# Reading the interface of an antibody against KC479_03170

The starting design is an antibody Fv that sits across a strand, nearby loops and a helix of the bacterial UPF0235 protein KC479_03170. Its structures and binding outcomes, and those of every variant, are predictions with no affinity measurements behind them.

Target: MRLKVRLIPRASRDAIAGFDASGNLRIRVTAPPVNGAANAAMLKLVARRLRLAPTSVVLVQGAASRTKVLDVPLDEEAVRSRLRH

Starting design: VH: DVQLQESGPSLVKPSQTLSLTCSVTGDSDEIIEVSWIRKFPGNRLEYMGFVNDEDYTKYNPSLKSRISITRDTSKNQYYLDLNSVTTEDTATYYCANGLLFYWGQGTLVTVSA VL: DIVLTQSPATLSVTPGNSVSLSCRASQSIYNFLHWYQQKSHESPRLLIKYASQLDSGIPSRFSGSGSGTDFTLSINSVETEDFGMYFCQQFAQMPFTFGGGTKLEIK

In silico complex, binder last:
Amino acid sequence: MRLKVRLIPRASRDAIAGFDASGNLRIRVTAPPVNGAANAAMLKLVARRLRLAPTSVVLVQGAASRTKVLDVPLDEEAVRSRLRH
Amino acid sequence: DVQLQESGPSLVKPSQTLSLTCSVTGDSDEIIEVSWIRKFPGNRLEYMGFVNDEDYTKYNPSLKSRISITRDTSKNQYYLDLNSVTTEDTATYYCANGLLFYWGQGTLVTVSA
Amino acid sequence: DIVLTQSPATLSVTPGNSVSLSCRASQSIYNFLHWYQQKSHESPRLLIKYASQLDSGIPSRFSGSGSGTDFTLSINSVETEDFGMYFCQQFAQMPFTFGGGTKLEIK
């Protein structure tokens, strides 16, 4: 599926903070928004949290935008299920 | 699939504004941002900037005072305006989706008196 | 800006031989690098995503490797249709930048 996300860099901790009203998954990372560090941290966090192989979560749009699109090899129901707890 | 196609004038006079249109067809749900790229004579590629579906833009700092990228959501069209052009702006101009997976055909724009 | 340095500028090869093209980044870009092929009067064609992921429909004789600052595009057993320009492009940080290209030509 194509998963819309909103990345918050330089946060106090790494966390997936749930979906906002627009359907964007909010993702907080401690990494700074420099040289792709925040994007790399986000991809690693999402893959780990969804128990997916690191290379299977792909950023497909929004590398330089706070709103991004990830390609995830799960359907939306599976993503939401794995994000609970 | 998504298709992108550039259109606009092939000749622009110095000091004028270069204006190009990118028309996007196919699965519009796959596109949340469009980028503009240009290729100079001599094979140098330059990323110019993007606009997304929230009208957020980022531009190459080298162009920031001259460039504007906008869109019309009702037409699935994206626009490039480059002000105050010189002969050094002669290039082939491309539009592409976000991470440059899909590119238009490109359009050559010559800036000449 | 992140500078991508491609080498060599020109690579002459006899069809059937294998080659490697280099792209070096001025700063770590993780694996946020794409490889493109561009022939005369054509748009860039995406070959490799994320340094090592072969794009759909690209022949398996193409492969990519590397991460951080040093990246390699390899072509096993070059075919006549492979001649043209090859560019690397980073998308780690704005402005996104391209390498200067490597021209692959017949020896």

Numbering runs sequentially along each chain. Antibody residues are labelled heavy or light; all others belong to the target.

Heavy CDR-H1 hydrogen-bonds through its backbone to strand residue Q61, and CDR-H3 rests against L59 and V60. CDR-H2 reaches the loop at A64 and S65 and forms salt bridges with K4 and R6. The light chain covers the N35–G36 loop and the following helix, also reaching V58, L59, A63 and A64.

Each round modifies the parent sequence, meaning the best design so far.

## Round 1

Should heavy I32L with light F32N be considered a predicted gain-of-binding variant?

Result: No, it is predicted to lose much of its binding. In the parent, heavy I32 lies against Q61 and V69, while light F32 covers G36, N39, A40 and L43. The variant has no reliable placement on the target. Leucine is a conservative replacement, whereas small, polar asparagine plausibly leaves the helix uncovered, but this pair cannot separate their effects.

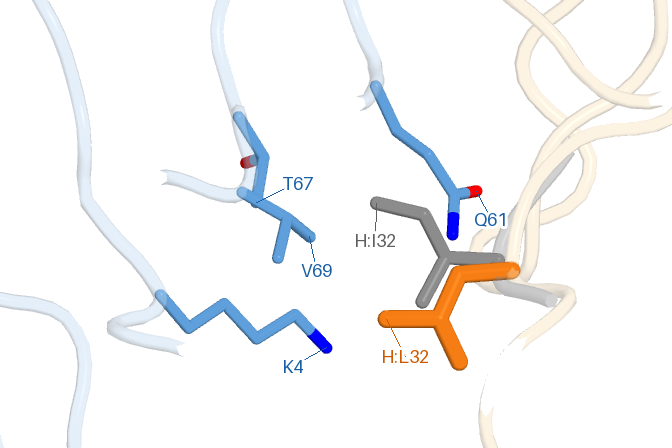
Heavy I32L near K4, Q61, T67 and V69, with the old side chain gray, the new one orange and target residues blue. Here and below, any dashes link polar atoms that lie close in one sampled model; the text counts only contacts that most of the models share.

## Round 2

Are heavy I32Y and heavy E54Y expected to increase affinity?

Result: No, a decrease is expected. Heavy E54 in CDR-H2 pairs with R6 and hydrogen-bonds to T67. Tyrosine removes its charge, and a ring at heavy 32 may crowd the strands. Either could matter, and the modelled complex is too uncertain to tell.

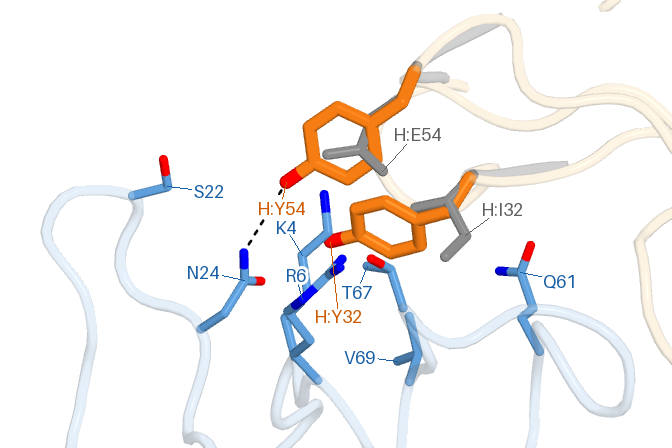
Heavy I32Y and E54Y with K4, R6, Q61, T67 and V69.

## Round 3

Do heavy E30D and heavy E33I compromise predicted binding relative to the parent sequence?

Result: Yes, severely. Both parent glutamates bond to Q61 through their backbones, and the side chain of heavy E33 also bonds to the G62 backbone. Aspartate only shortens an acid, while isoleucine cannot make that side-chain bond. This is a possible cause, though no dependable binding geometry emerges.

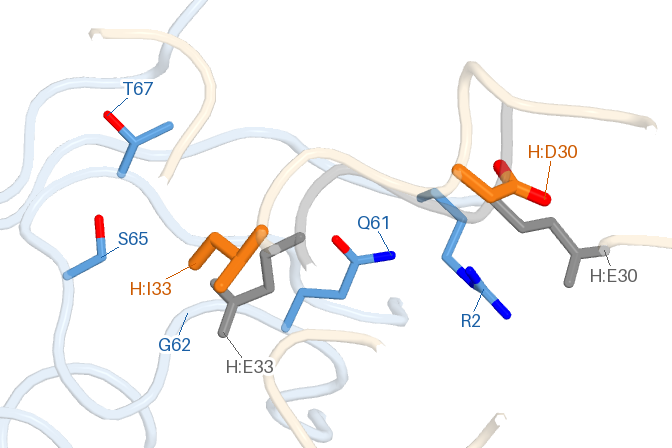
Heavy E33I and E30D with R2, Q61, G62, S65 and T67.

## Round 4

Do heavy Y56R and light F96Y make a gain-of-binding variant in the model?

Result: No, predicted binding is about neutral. Heavy 56 exchanges packing on S65 for a positive charge near R66. Light 96, in CDR-L3, gives up A63 but stays against A64 and adds a hydrogen bond to its backbone. Heavy E54 loses its bond to T67. Gains and costs may cancel.

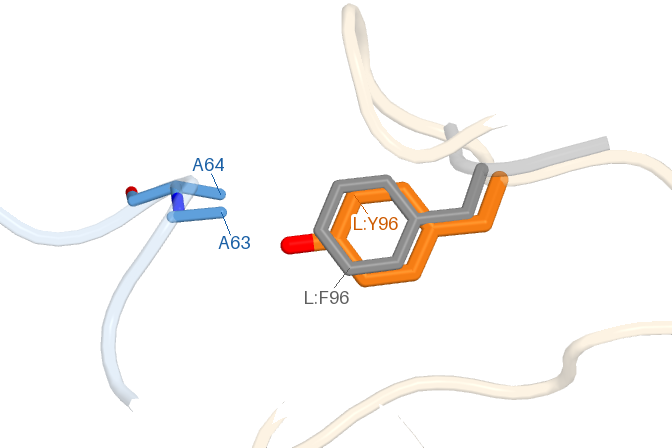
Light F96Y beside A63 and A64.

## Round 5

Is higher affinity expected from heavy I32L with light Q53R?

Result: No, little change is expected. Heavy L32 keeps the backbone bond to Q61 and packs against K4 and V69. In CDR-L2, light Q53 only grazes T55 and V58; the longer arginine bonds to the T55 backbone and leans on V58. Leucine's tolerance here suggests that light F32N drove the loss in round 1.

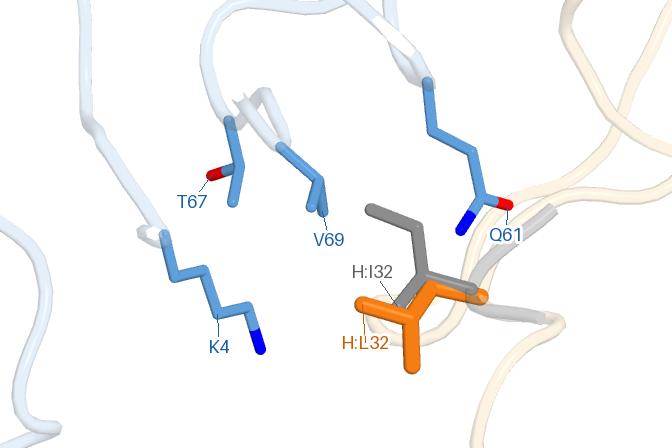
Heavy I32L among K4, Q61, T67 and V69.

## Round 6

Is binding predicted to suffer with heavy G98Y and light Q93R?

Result: Yes, greatly. Heavy G98 in CDR-H3 just brushes Q61, while light Q93 lies against N35 and bonds to its backbone. Tyrosine may not fit where glycine sat, and arginine may disturb the N35 contact. Without a trustworthy model of the complex, both remain guesses.

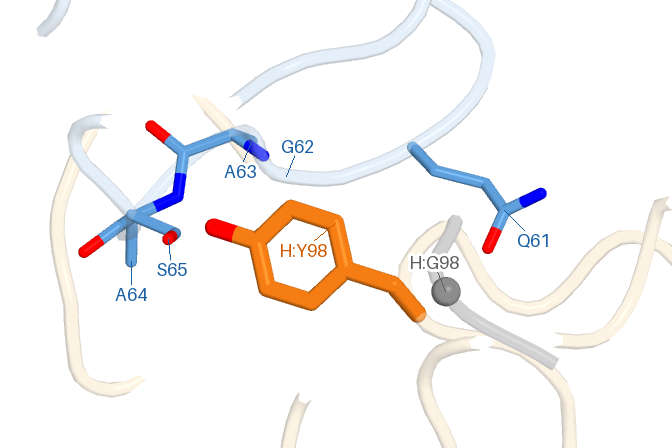
Heavy G98Y, laid onto the parent's pose, with Q61, G62, A63, A64 and S65.

## Round 7

Should heavy L99R with light A92G count as a predicted gain of binding?

Result: No, a large loss is predicted. Heavy L99 covers hydrophobic L59 and V60, an unpromising setting for a charge. Light A92 bonds backbone to backbone with G36, and glycine could loosen that part of CDR-L3. The variant finds no convincing position, and neither replacement can be singled out.

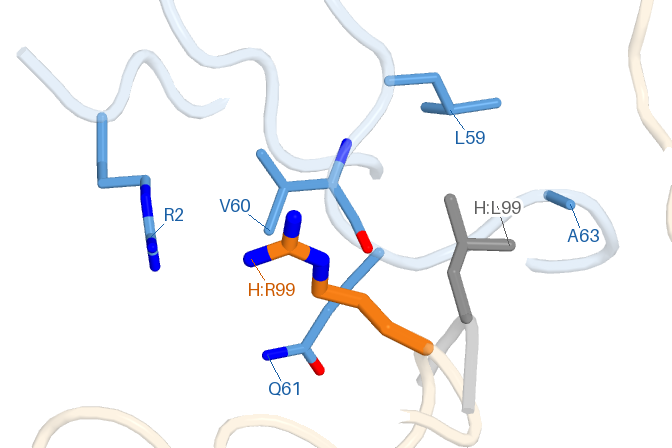
Heavy L99R with R2, L59, V60, Q61 and A63.

## Round 8

Are heavy E54P and light F32Y expected to raise affinity?

Result: No, it is expected to stay about the same. Proline gives up the links to R6 and T67, although heavy N52 gains a bond to the T67 backbone. Light Y32 keeps a ring on G36 and trades wider helix packing for hydrogen bonds to the G36 and A40 backbones. The R6 salt bridge appears dispensable, at least in this combination.

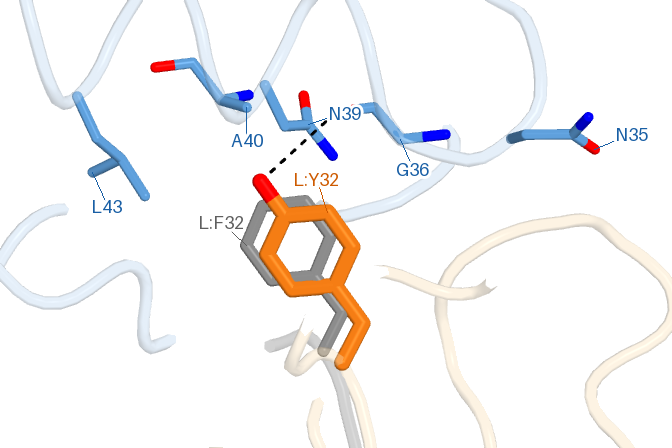
Light F32Y against N35, G36, N39, A40 and L43.

## Round 9

Does heavy E30R compromise predicted binding?

Result: No, it is an improvement and becomes the parent sequence. The backbone bond to Q61 persists, and the new positive charge sits near R2, which would ordinarily be unfavorable. The contacts do not explain this gain.

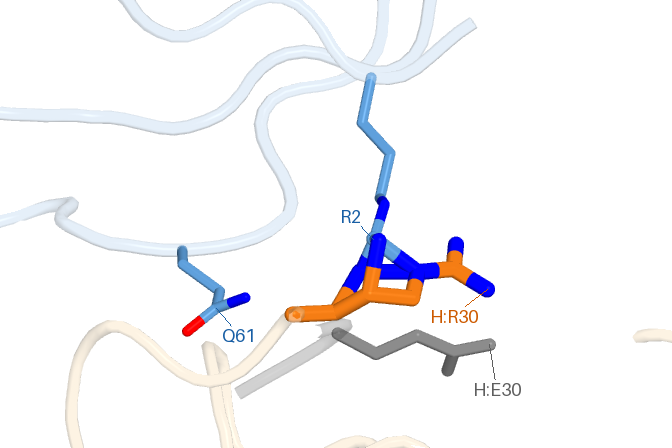
Heavy E30R near R2 and Q61.

## Round 10

Is light Y50F a predicted gain-of-binding variant?

Result: No, it comes out roughly neutral. This CDR-L2 ring still rests on V58 and L59, but removing its hydroxyl ends the hydrogen bond to the L59 backbone. That bond seems to contribute little.

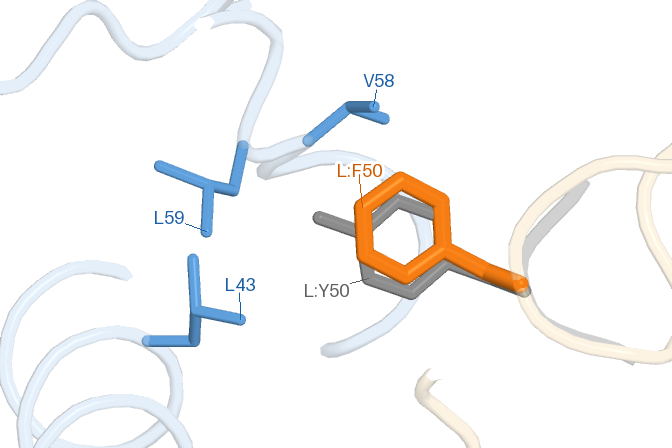
Light Y50F beside L43, V58 and L59.

## Round 11

Is heavy I32Q expected to increase affinity?

Result: No, no clear change is expected. Glutamine keeps the backbone bond to Q61 and adds a side-chain bond there, but loses isoleucine's packing on K68 and V69. Heavy R30 also lets go of Q61. Polar contact may roughly offset the lost packing.

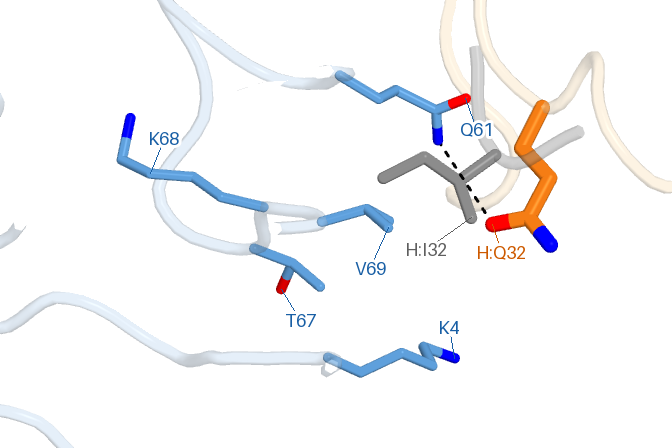
Heavy I32Q with K4, Q61, T67, K68 and V69.

## Round 12

Does heavy E33P weaken modelled binding relative to the parent sequence?

Result: Yes, drastically. The glutamate's bonds to Q61 and G62 give way to a complex that cannot be modelled reliably. Proline lacks a backbone NH and restricts the loop. Like isoleucine in round 3, it also lacks a polar side chain for G62, a possible shared cause.

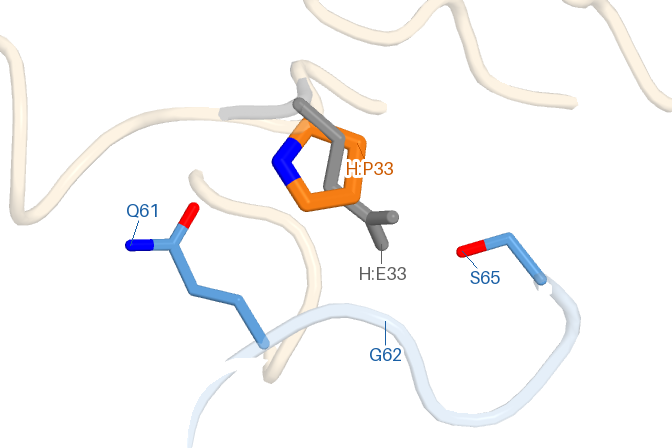
Heavy E33P, laid onto the parent's pose, with Q61, G62 and S65.

## Round 13

Should heavy N52D with heavy D53F be considered a predicted gain of binding?

Result: Yes, it gains in the model, and both replacements carry forward. Heavy N52 only skims S65 in the current parent, whereas aspartate hydrogen-bonds to it. Heavy F53 abandons the K4 salt bridge to pack on T67. Nearby, heavy I31 takes over backbone bonding to Q61 from heavy R30 and I32. A firmer loop bond and added packing may outweigh the lost charge pair, but the credit belongs to both replacements together.

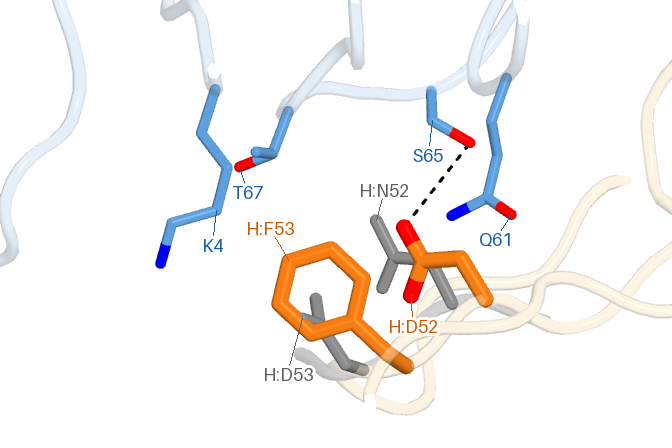
Heavy D53F and N52D with K4, Q61, S65 and T67.

## Round 14

Are light Y30G and light F91Y expected to improve affinity?

Result: No, a decrease is expected. Light Y30 in CDR-L1 spreads over N35, G36, A37 and A40, and glycine keeps no lasting contact. Light 91 makes only glancing contact with either ring. Uncovering the start of the helix is the likelier cause, though it is not tested alone.

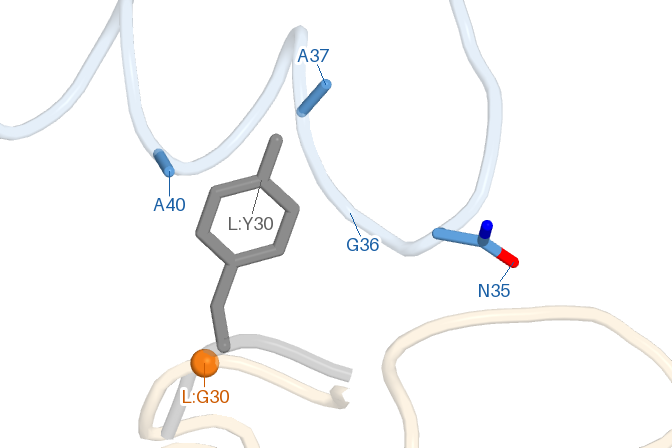
Light Y30G beside N35, G36, A37 and A40.

## Round 15

Do light Y50S and light Q53I compromise predicted binding?

Result: No, they improve it, and both are kept. Serine gives up the ring's packing and its bond to L59, merely brushing V58. Isoleucine, like glutamine before it, only grazes T55 and V58. Across the interface, heavy R30 and I32 regain their backbone bonds to Q61 as heavy I31 releases it. The local contacts do not explain the gain, though the smaller residue might let the Fv settle differently.

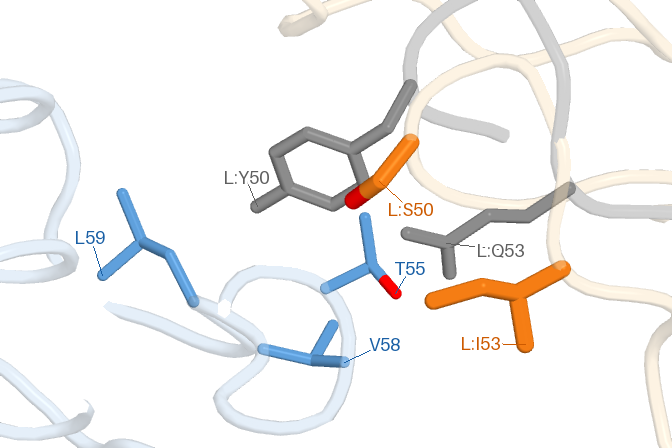
Light Y50S and Q53I near T55, V58 and L59.

## The resulting design

The best design carries heavy E30R, N52D and D53F with light Y50S and Q53I. It is predicted to bind far better than the start, with a confidently modelled interface.

Final design: VH: DVQLQESGPSLVKPSQTLSLTCSVTGDSDRIIEVSWIRKFPGNRLEYMGFVDFEDYTKYNPSLKSRISITRDTSKNQYYLDLNSVTTEDTATYYCANGLLFYWGQGTLVTVSA VL: DIVLTQSPATLSVTPGNSVSLSCRASQSIYNFLHWYQQKSHESPRLLIKSASILDSGIPSRFSGSGSGTDFTLSINSVETEDFGMYFCQQFAQMPFTFGGGTKLEIK

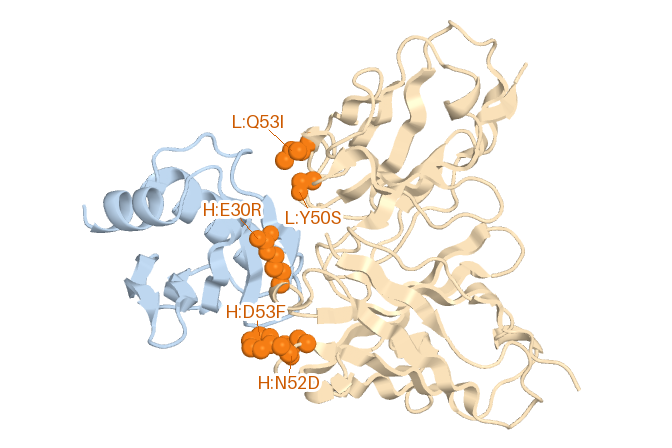
The final complex, with the target pale blue, the binder pale orange and side chains that differ from the start as orange spheres.

## What this target wants

The predictions favor a CDR-H1 backbone bonded to Q61, with glutamate at heavy 33 reaching G62. Heavy 32 accepts isoleucine, leucine or glutamine. Hydrophobic heavy L99 and F101 cover the strand around V60, while aromatic residues at light 30 and 32 cover the start of the helix. Light A92 holds the G36 backbone, and a ring at light 96 meets A64.

The favored refinements are arginine at heavy 30, aspartate and phenylalanine together at heavy 52 and 53, and serine and isoleucine together at light 50 and 53. An added hydrogen bond does not guarantee a predicted gain, and the salt bridges appear negotiable.

The clearest replacement to avoid is proline at heavy 33. Paired replacements also argue, less directly, against isoleucine there, tyrosine at heavy 32 or 98, arginine at heavy 99, and stripping the rings from light 30 or 32.